The target is a bacterial glutaredoxin.

Target sequence: MARVQLYTAASCPFCVRAKRLLGARGVPFDEIDVGSDPEARADLVRRTGRRTVPQIFIDGRSIGGFEELAALDARAELAALTEEDVDDGV

Starting minibinder sequence: SVRRFILAQPFDPFERRMGFRALRILEEYGDGEMPADFSLSPEEVRRFNRVFDLVFAEVLRQRAA

Predicted complex (target, then binder):
């Protein structure tokens, strides 16, 4: 599984922005679409306390939404996640 | 105001409604999150996302002014 997980919905411009940013940096991610899945939405609330998307996890830790991802990118902290020599079963 | 911007756009009634919804989302949830339980048809999703991006750009523009 990828180190990054992204909870998304279809009607979600910030989700589009998050995926675009991760793609531009070559960061692999798993996407969990919660828009039509009440169980996934319930899981999102349990894990984050929020009913909003995107919600982004890195190595199992919630970092928040797009604004938090963009802040990591601004600090060049996504670079470790783009390293293709991290061979965790890809 | 961003409300005046929305009213000035050549939006049909759906797009105008989505513009005000986008503004409420930005005011309530900030710049990186939105409600997860918002359901639209695929055509409506494309139109909402376009309108949202227009409204968000204007929000950012007015903050910078």
């Amino acid at each position: 599984m990828a180190r990054v997980q992204l909870y998304t919905a279809a009607s979600c411009p910030f989700c589009v922005r998050a995926k675009r940013l991760l793609g531009a940096r070559g960061v692999p991610f798993d996407e969990i679409d919660v828009g039509s899945d009440p169980e996934a939405r319930a899981d999102l609330v349990r894990r984050t306390g929020r009913r909003t998307v995107p919600q982004i996890f890195i190595d199992g830790r919630s970092i928040g939404g797009f604004e938090e991802l963009a802040a990591l990118d601004a600090r060049a902290e996504l670079a470790a996640l783009t390293e293709e020599d991290v061979d965790d079963g890809v | 105001s961003v409300r005046r911007f929305i009213l000035a756009q050549p939006f049909d009634p759906f797009e105008r409604r989505m513009g005000f919804r986008a503004l409420r989302i930005l005011e309530e949830y900030g710049d990186g999150e939105m409600p997860a339980d918002f359901s639209l048809s695929p055509e409506e999703v494309r139109r909402f996302n376009r309108v949202f991006d227009l409204v968000f750009a204007e929000v950012l523009r007015q903050r910078a002014a």

All structures here are computer models, and all effects on binding are predicted from them rather than measured.

The first candidate carries the binder edit Leu40Pro and is inferior by the score to the starting design, which remains the incumbent. Leu40 lies in a loop and only grazes the target's Ser11, yet with proline there the binder cannot be placed reliably. So small a contact hardly explains the loss. Proline restricts the backbone and removes an amide hydrogen, so it may disturb the shape of the loop.

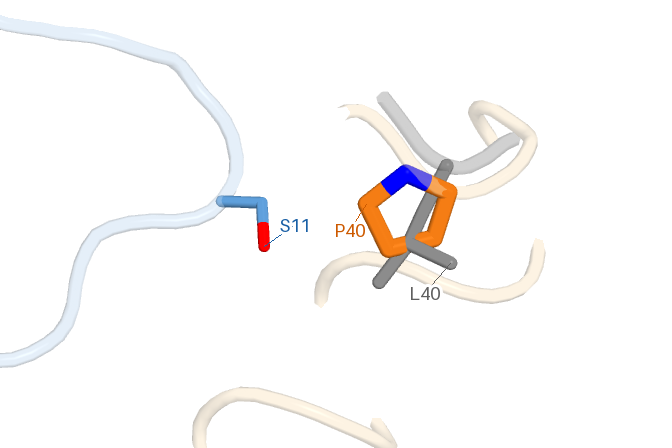
Leu40Pro beside target Ser11, with the old side chain in gray, the new one in orange and the target in blue. The close-ups each come from a single predicted structure, whose polar contacts are dashed; the description keeps to bonds found in a majority of the models.

With Gly32Met, the modelled interaction gets much weaker. In the incumbent, this loop glycine forms a main-chain hydrogen bond with the backbone of target Phe66, whereas the candidate has no dependable binding pose. Glycine permits close approaches and backbone angles that other residues resist, and methionine probably interferes with one or both.

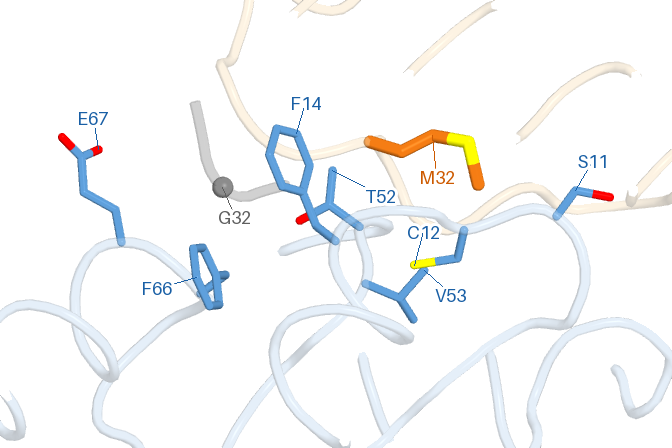
Gly32Met, overlaid on the incumbent's pose, with target Ser11, Cys12, Phe14, Thr52, Val53, Phe66 and Glu67.

Val45Leu, in the binder's third helix, is inferior by the score. Valine rests against Ala10 and Ser11 in a target loop, and the arrangement of the complex becomes uncertain once leucine replaces it. Both side chains are hydrophobic, so shape is the likely issue: leucine branches farther from the backbone and has a longer reach, which may suit this spot poorly.

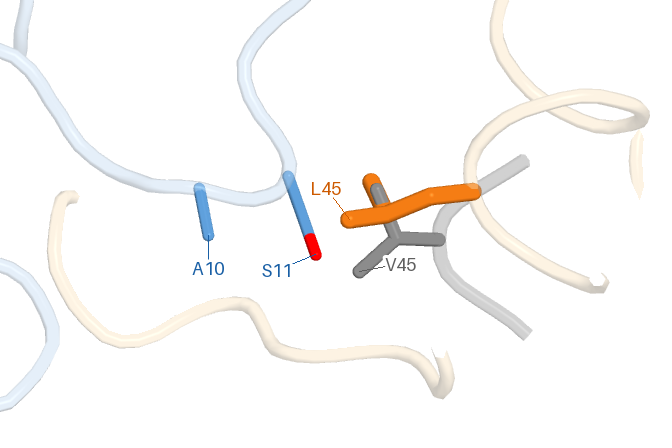
Val45Leu next to target Ala10 and Ser11.

The loop edit Ala36Lys makes the modelled interaction far weaker. Ala36 lies against target Thr52 and Val53 while its backbone hydrogen-bonds to that of target Arg51. The lysine candidate yields no trustworthy pose. A long, charged side chain plausibly fails to fit where a methyl group sits, and nearby target Arg41 and Arg51 could repel it as well.

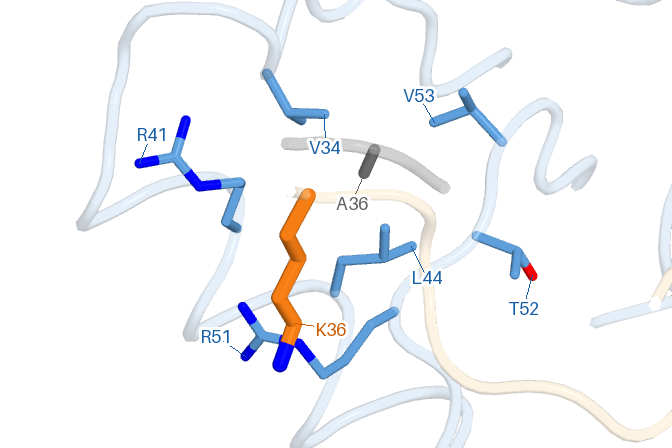
Ala36Lys, superimposed on the incumbent's pose, among target Val34, Arg41, Leu44, Arg51, Thr52 and Val53.

Glu33Met leaves the score about level, and the starting design stays. In the binder's loop, glutamate forms a salt bridge with target Arg50 and both touches and hydrogen-bonds to target Thr52. Methionine keeps only the packing against Thr52, while elsewhere binder Asn49 gains a hydrogen bond to the backbone of target Ala10. Either the changes offset each other, or the glutamate's polar contacts are worth little, as is common where water competes for them.

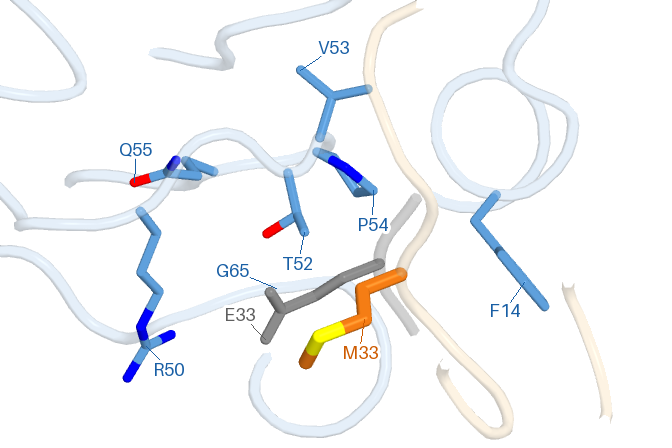
Glu33Met with surrounding target residues, including Arg50, Thr52 and Val53.

Leu26Ile, in the second helix, makes no appreciable difference to the modelled interaction and is not kept. Leucine leans on target Phe14, but its isomer makes no consistent contact with the target. This particular contact therefore seems dispensable, perhaps because binder Phe52 and Phe56 also cover that ring.

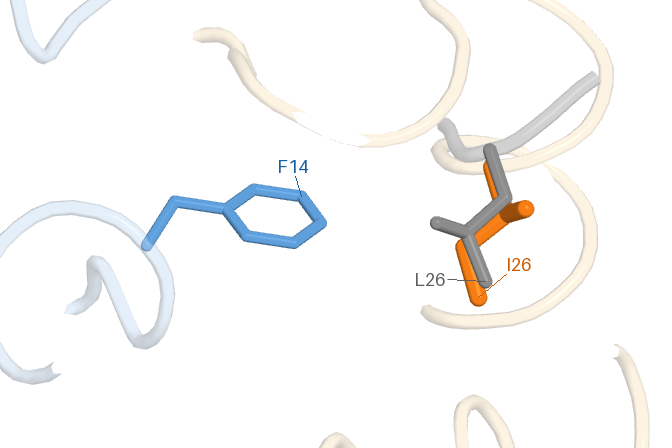
Leu26Ile near target Phe14.

The candidate bearing Asp31Tyr is far superior by the score and becomes the incumbent. The loop aspartate holds a negative charge close to target Glu67, which is also negative. Tyrosine is neutral and makes only light contact with target Phe14, Phe66 and Glu67, so relief of repulsion is a likely source of the gain. Other binder residues adjust too: Met34 now meets target Phe14, Asn49 gains a hydrogen bond to the backbone of target Ala10, and Ala36 loses its contact with target Thr52.

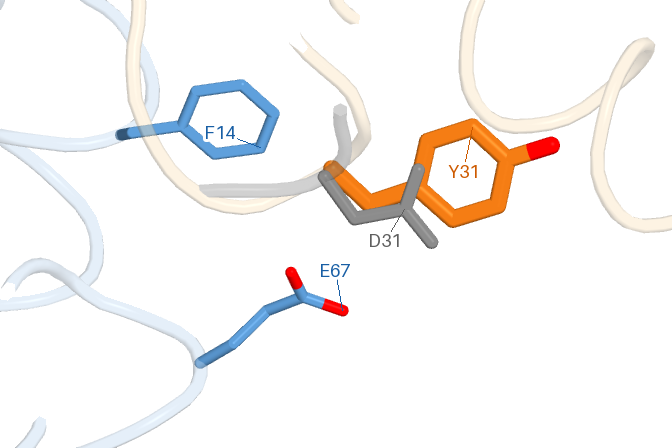
Asp31Tyr alongside target Phe14 and Glu67.

Against this new incumbent, Leu60Glu gives a much weaker modelled interaction. The position is in the third helix, and neither leucine nor glutamate keeps any lasting contact with the target, so the contacts do not explain the result. One possibility is that leucine helps hold the binder's own helices together, a job that a charged side chain does badly.

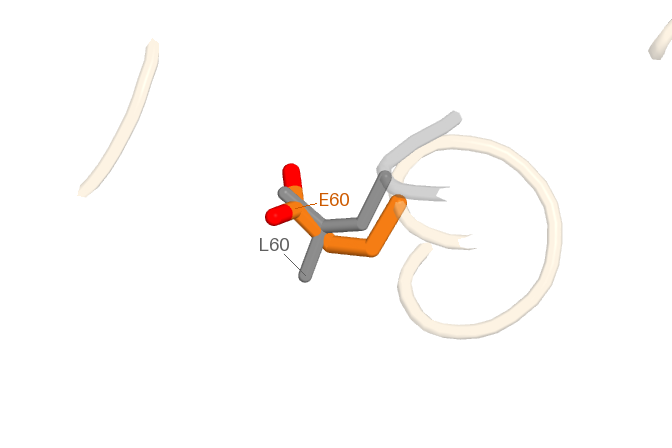
Leu60Glu, with no target residue near enough to be drawn.

Met34Leu is far inferior by the score. From the binder's loop, Met34 nestles against target Cys12, Pro13 and Phe14 and shares a backbone hydrogen bond with target Val53. With leucine, no convincing pose emerges. The slender, flexible methionine can presumably follow this surface in a way that a shorter, branched side chain cannot, despite their similar hydrophobicity.

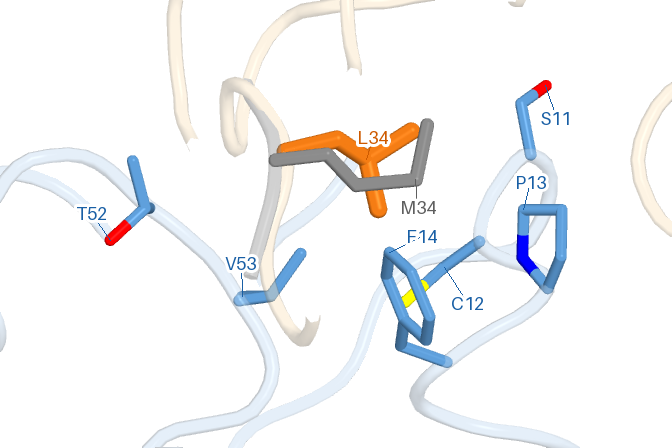
Met34Leu amid target Ser11, Cys12, Pro13, Phe14, Thr52 and Val53.

When the edit is Gly32Tyr, the modelled interaction weakens sharply. The binder's placement becomes doubtful, so the glycine's backbone hydrogen bond to target Phe66 can no longer be assumed. A flexible chain and an aromatic ring fare alike at this position, which suggests that the loop depends on having no side chain here.

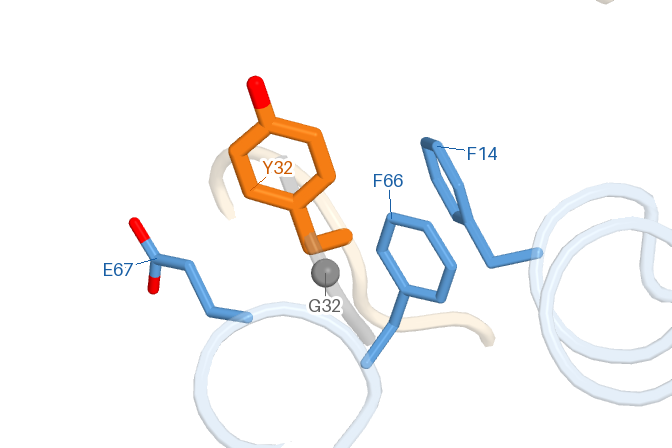
Gly32Tyr with target Phe14, Phe66 and Glu67.

Tyr31Lys produces a candidate that is greatly inferior by the score. Tyrosine brushes target Phe14, Phe66 and Glu67, and although lysine might be expected to pair with that glutamate, the model offers no reliable pose in which to see it. Charge complementarity alone thus seems a poor guide here. The partly aromatic surroundings may prefer a neutral ring to a charge of either sign.

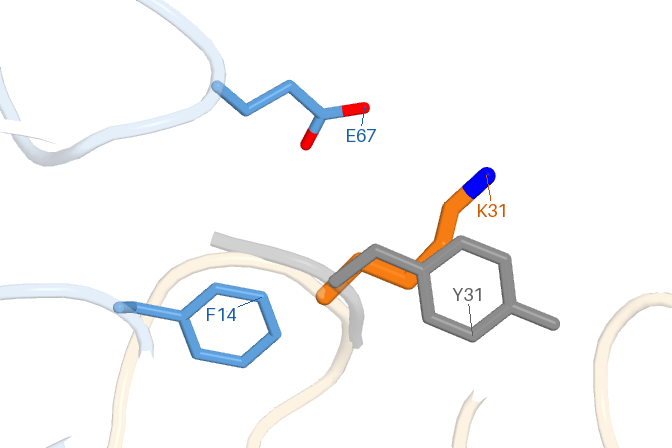
Tyr31Lys beside target Phe14 and Glu67.

Phe56Glu, in the third helix, leaves the modelled interaction much weaker. Phenylalanine lies against target Phe14 and Arg17. Glutamate still touches Phe14 and forms a salt bridge with Arg17, while binder Asn49 loses its hydrogen bond to the backbone of target Ala10. The new ion pair apparently cannot replace a broad aromatic surface, possibly because stripping water from a carboxylate is costly.

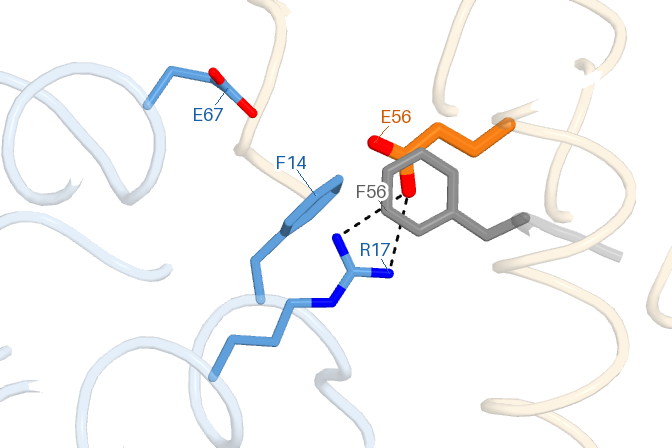
Phe56Glu with target Phe14, Arg17 and Glu67.

Asn49His is superior by the score and joins Tyr31 in a new incumbent. From the third helix, asparagine hydrogen-bonds to the backbone of target Ala10 and Cys12 and touches target Pro13. Histidine bonds instead to the backbone of target Ala10 and Ser11, and sits against both Ser11 and Pro13. Its ring may help by preserving polar recognition of this loop while offering more surface. Elsewhere, binder Tyr31 settles against target Glu67 and binder Ala36 regains target Thr52, but binder Met34 loses target Pro13 and Phe14, and binder Phe48 loses target Ser11. The gain is therefore hard to assign to any one contact.

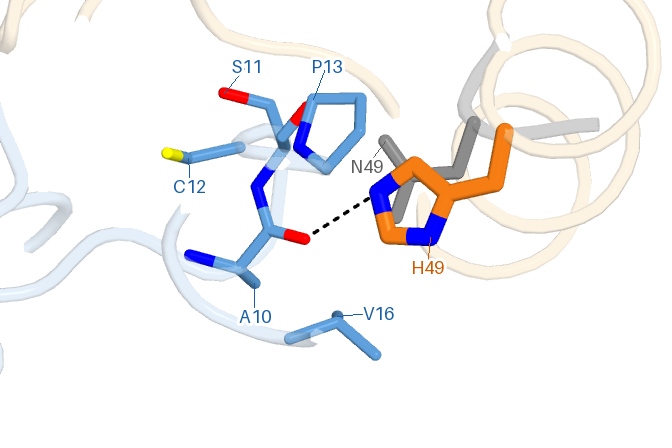
Asn49His by target Ala10, Ser11, Cys12, Pro13 and Val16.

The modelled interaction gets weaker with Tyr31Pro. Proline contacts target Glu67 just as tyrosine does, and binder Met34 even recovers its contact with target Pro13, so the contacts give no clear reason for the decline. Being uncharged is evidently not the whole requirement. The larger aromatic ring may contribute something of its own, or proline may constrain the loop unfavorably.

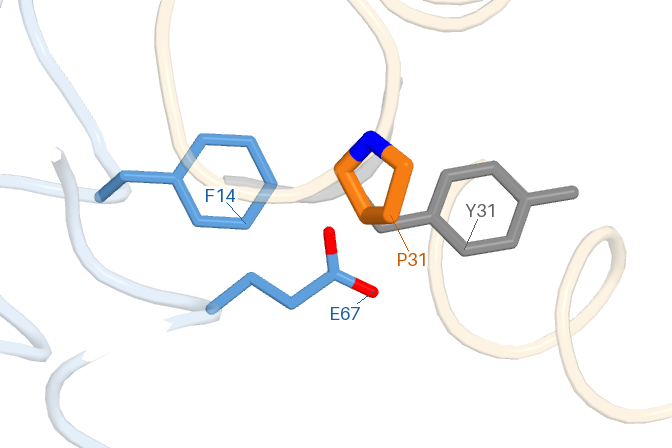
Tyr31Pro near target Phe14 and Glu67.

Val45Ile is roughly equal to the incumbent by the score and is not adopted. Isoleucine preserves valine's contacts with target Ala10 and Ser11, although binder Phe38 no longer rests on Ser11. The comparison with leucine is instructive, even though that edit belongs to an earlier incumbent. Valine and isoleucine both branch at the first side-chain carbon, and this shared shape may be what the site accepts.

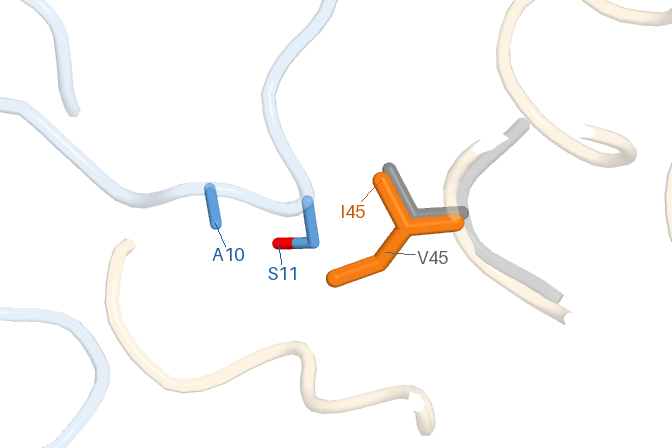
Val45Ile next to target Ala10 and Ser11.

With Gln62Glu, the modelled interaction is essentially unchanged, and the incumbent stands. Neither residue, near the end of the third helix, engages the target in any sustained way. Unlike position 60, this site tolerates a negative charge, perhaps because it faces solvent and is polar to begin with.

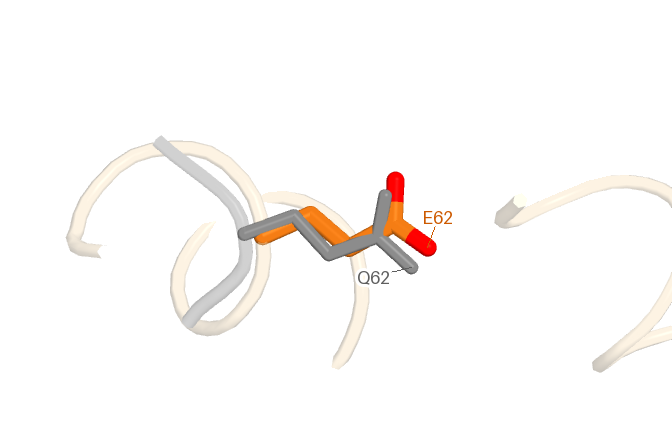
Gln62Glu, with no target residue within drawing range.

The best design overall carries Asp31Tyr and Asn49His. It is far superior to the starting design by the score, and its interface is predicted with confidence.

Final minibinder sequence: SVRRFILAQPFDPFERRMGFRALRILEEYGYGEMPADFSLSPEEVRRFHRVFDLVFAEVLRQRAA

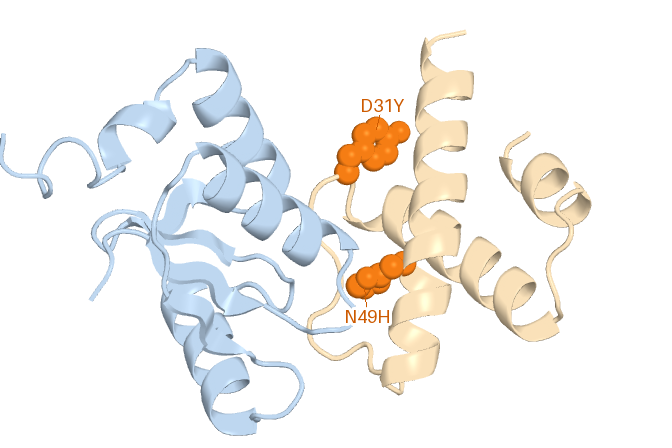
The whole final complex, with the target in pale blue, the binder in pale orange and the side chains from Asp31Tyr and Asn49His as orange spheres.

For this target, the predictions favor a closely fitted binder loop in which Gly32, Met34 and Ala36 make backbone hydrogen bonds with target Phe66, Val53 and Arg51, respectively. The preferred pattern is glycine at 32, flexible methionine at 34 and a small side chain at 36. At binder position 31, beside target Glu67, neutral aromatic tyrosine does better than aspartate, lysine or proline. Binder positions 26, 33 and 62 are more forgiving, at least toward the one replacement tried at each.

Along the binder's third helix, the predictions favor valine or isoleucine at 45 against target Ala10 and Ser11, a hydrogen-bonding histidine at 49, and an aromatic ring at 56 against target Phe14 and Arg17. Binder Phe48 and Phe52 cover target Pro13, binder Asp53 pairs with target Arg17, and outside this helix binder Tyr29 and Phe38 meet target Thr52 and Ser11, though no edit tests these residues. The changes to avoid are added bulk at 32, lysine at 36, leucine at 34 or 45, proline at 40, and glutamate in place of the hydrophobic residues at 56 and 60, even where it offers a salt bridge or appears to lie clear of the target.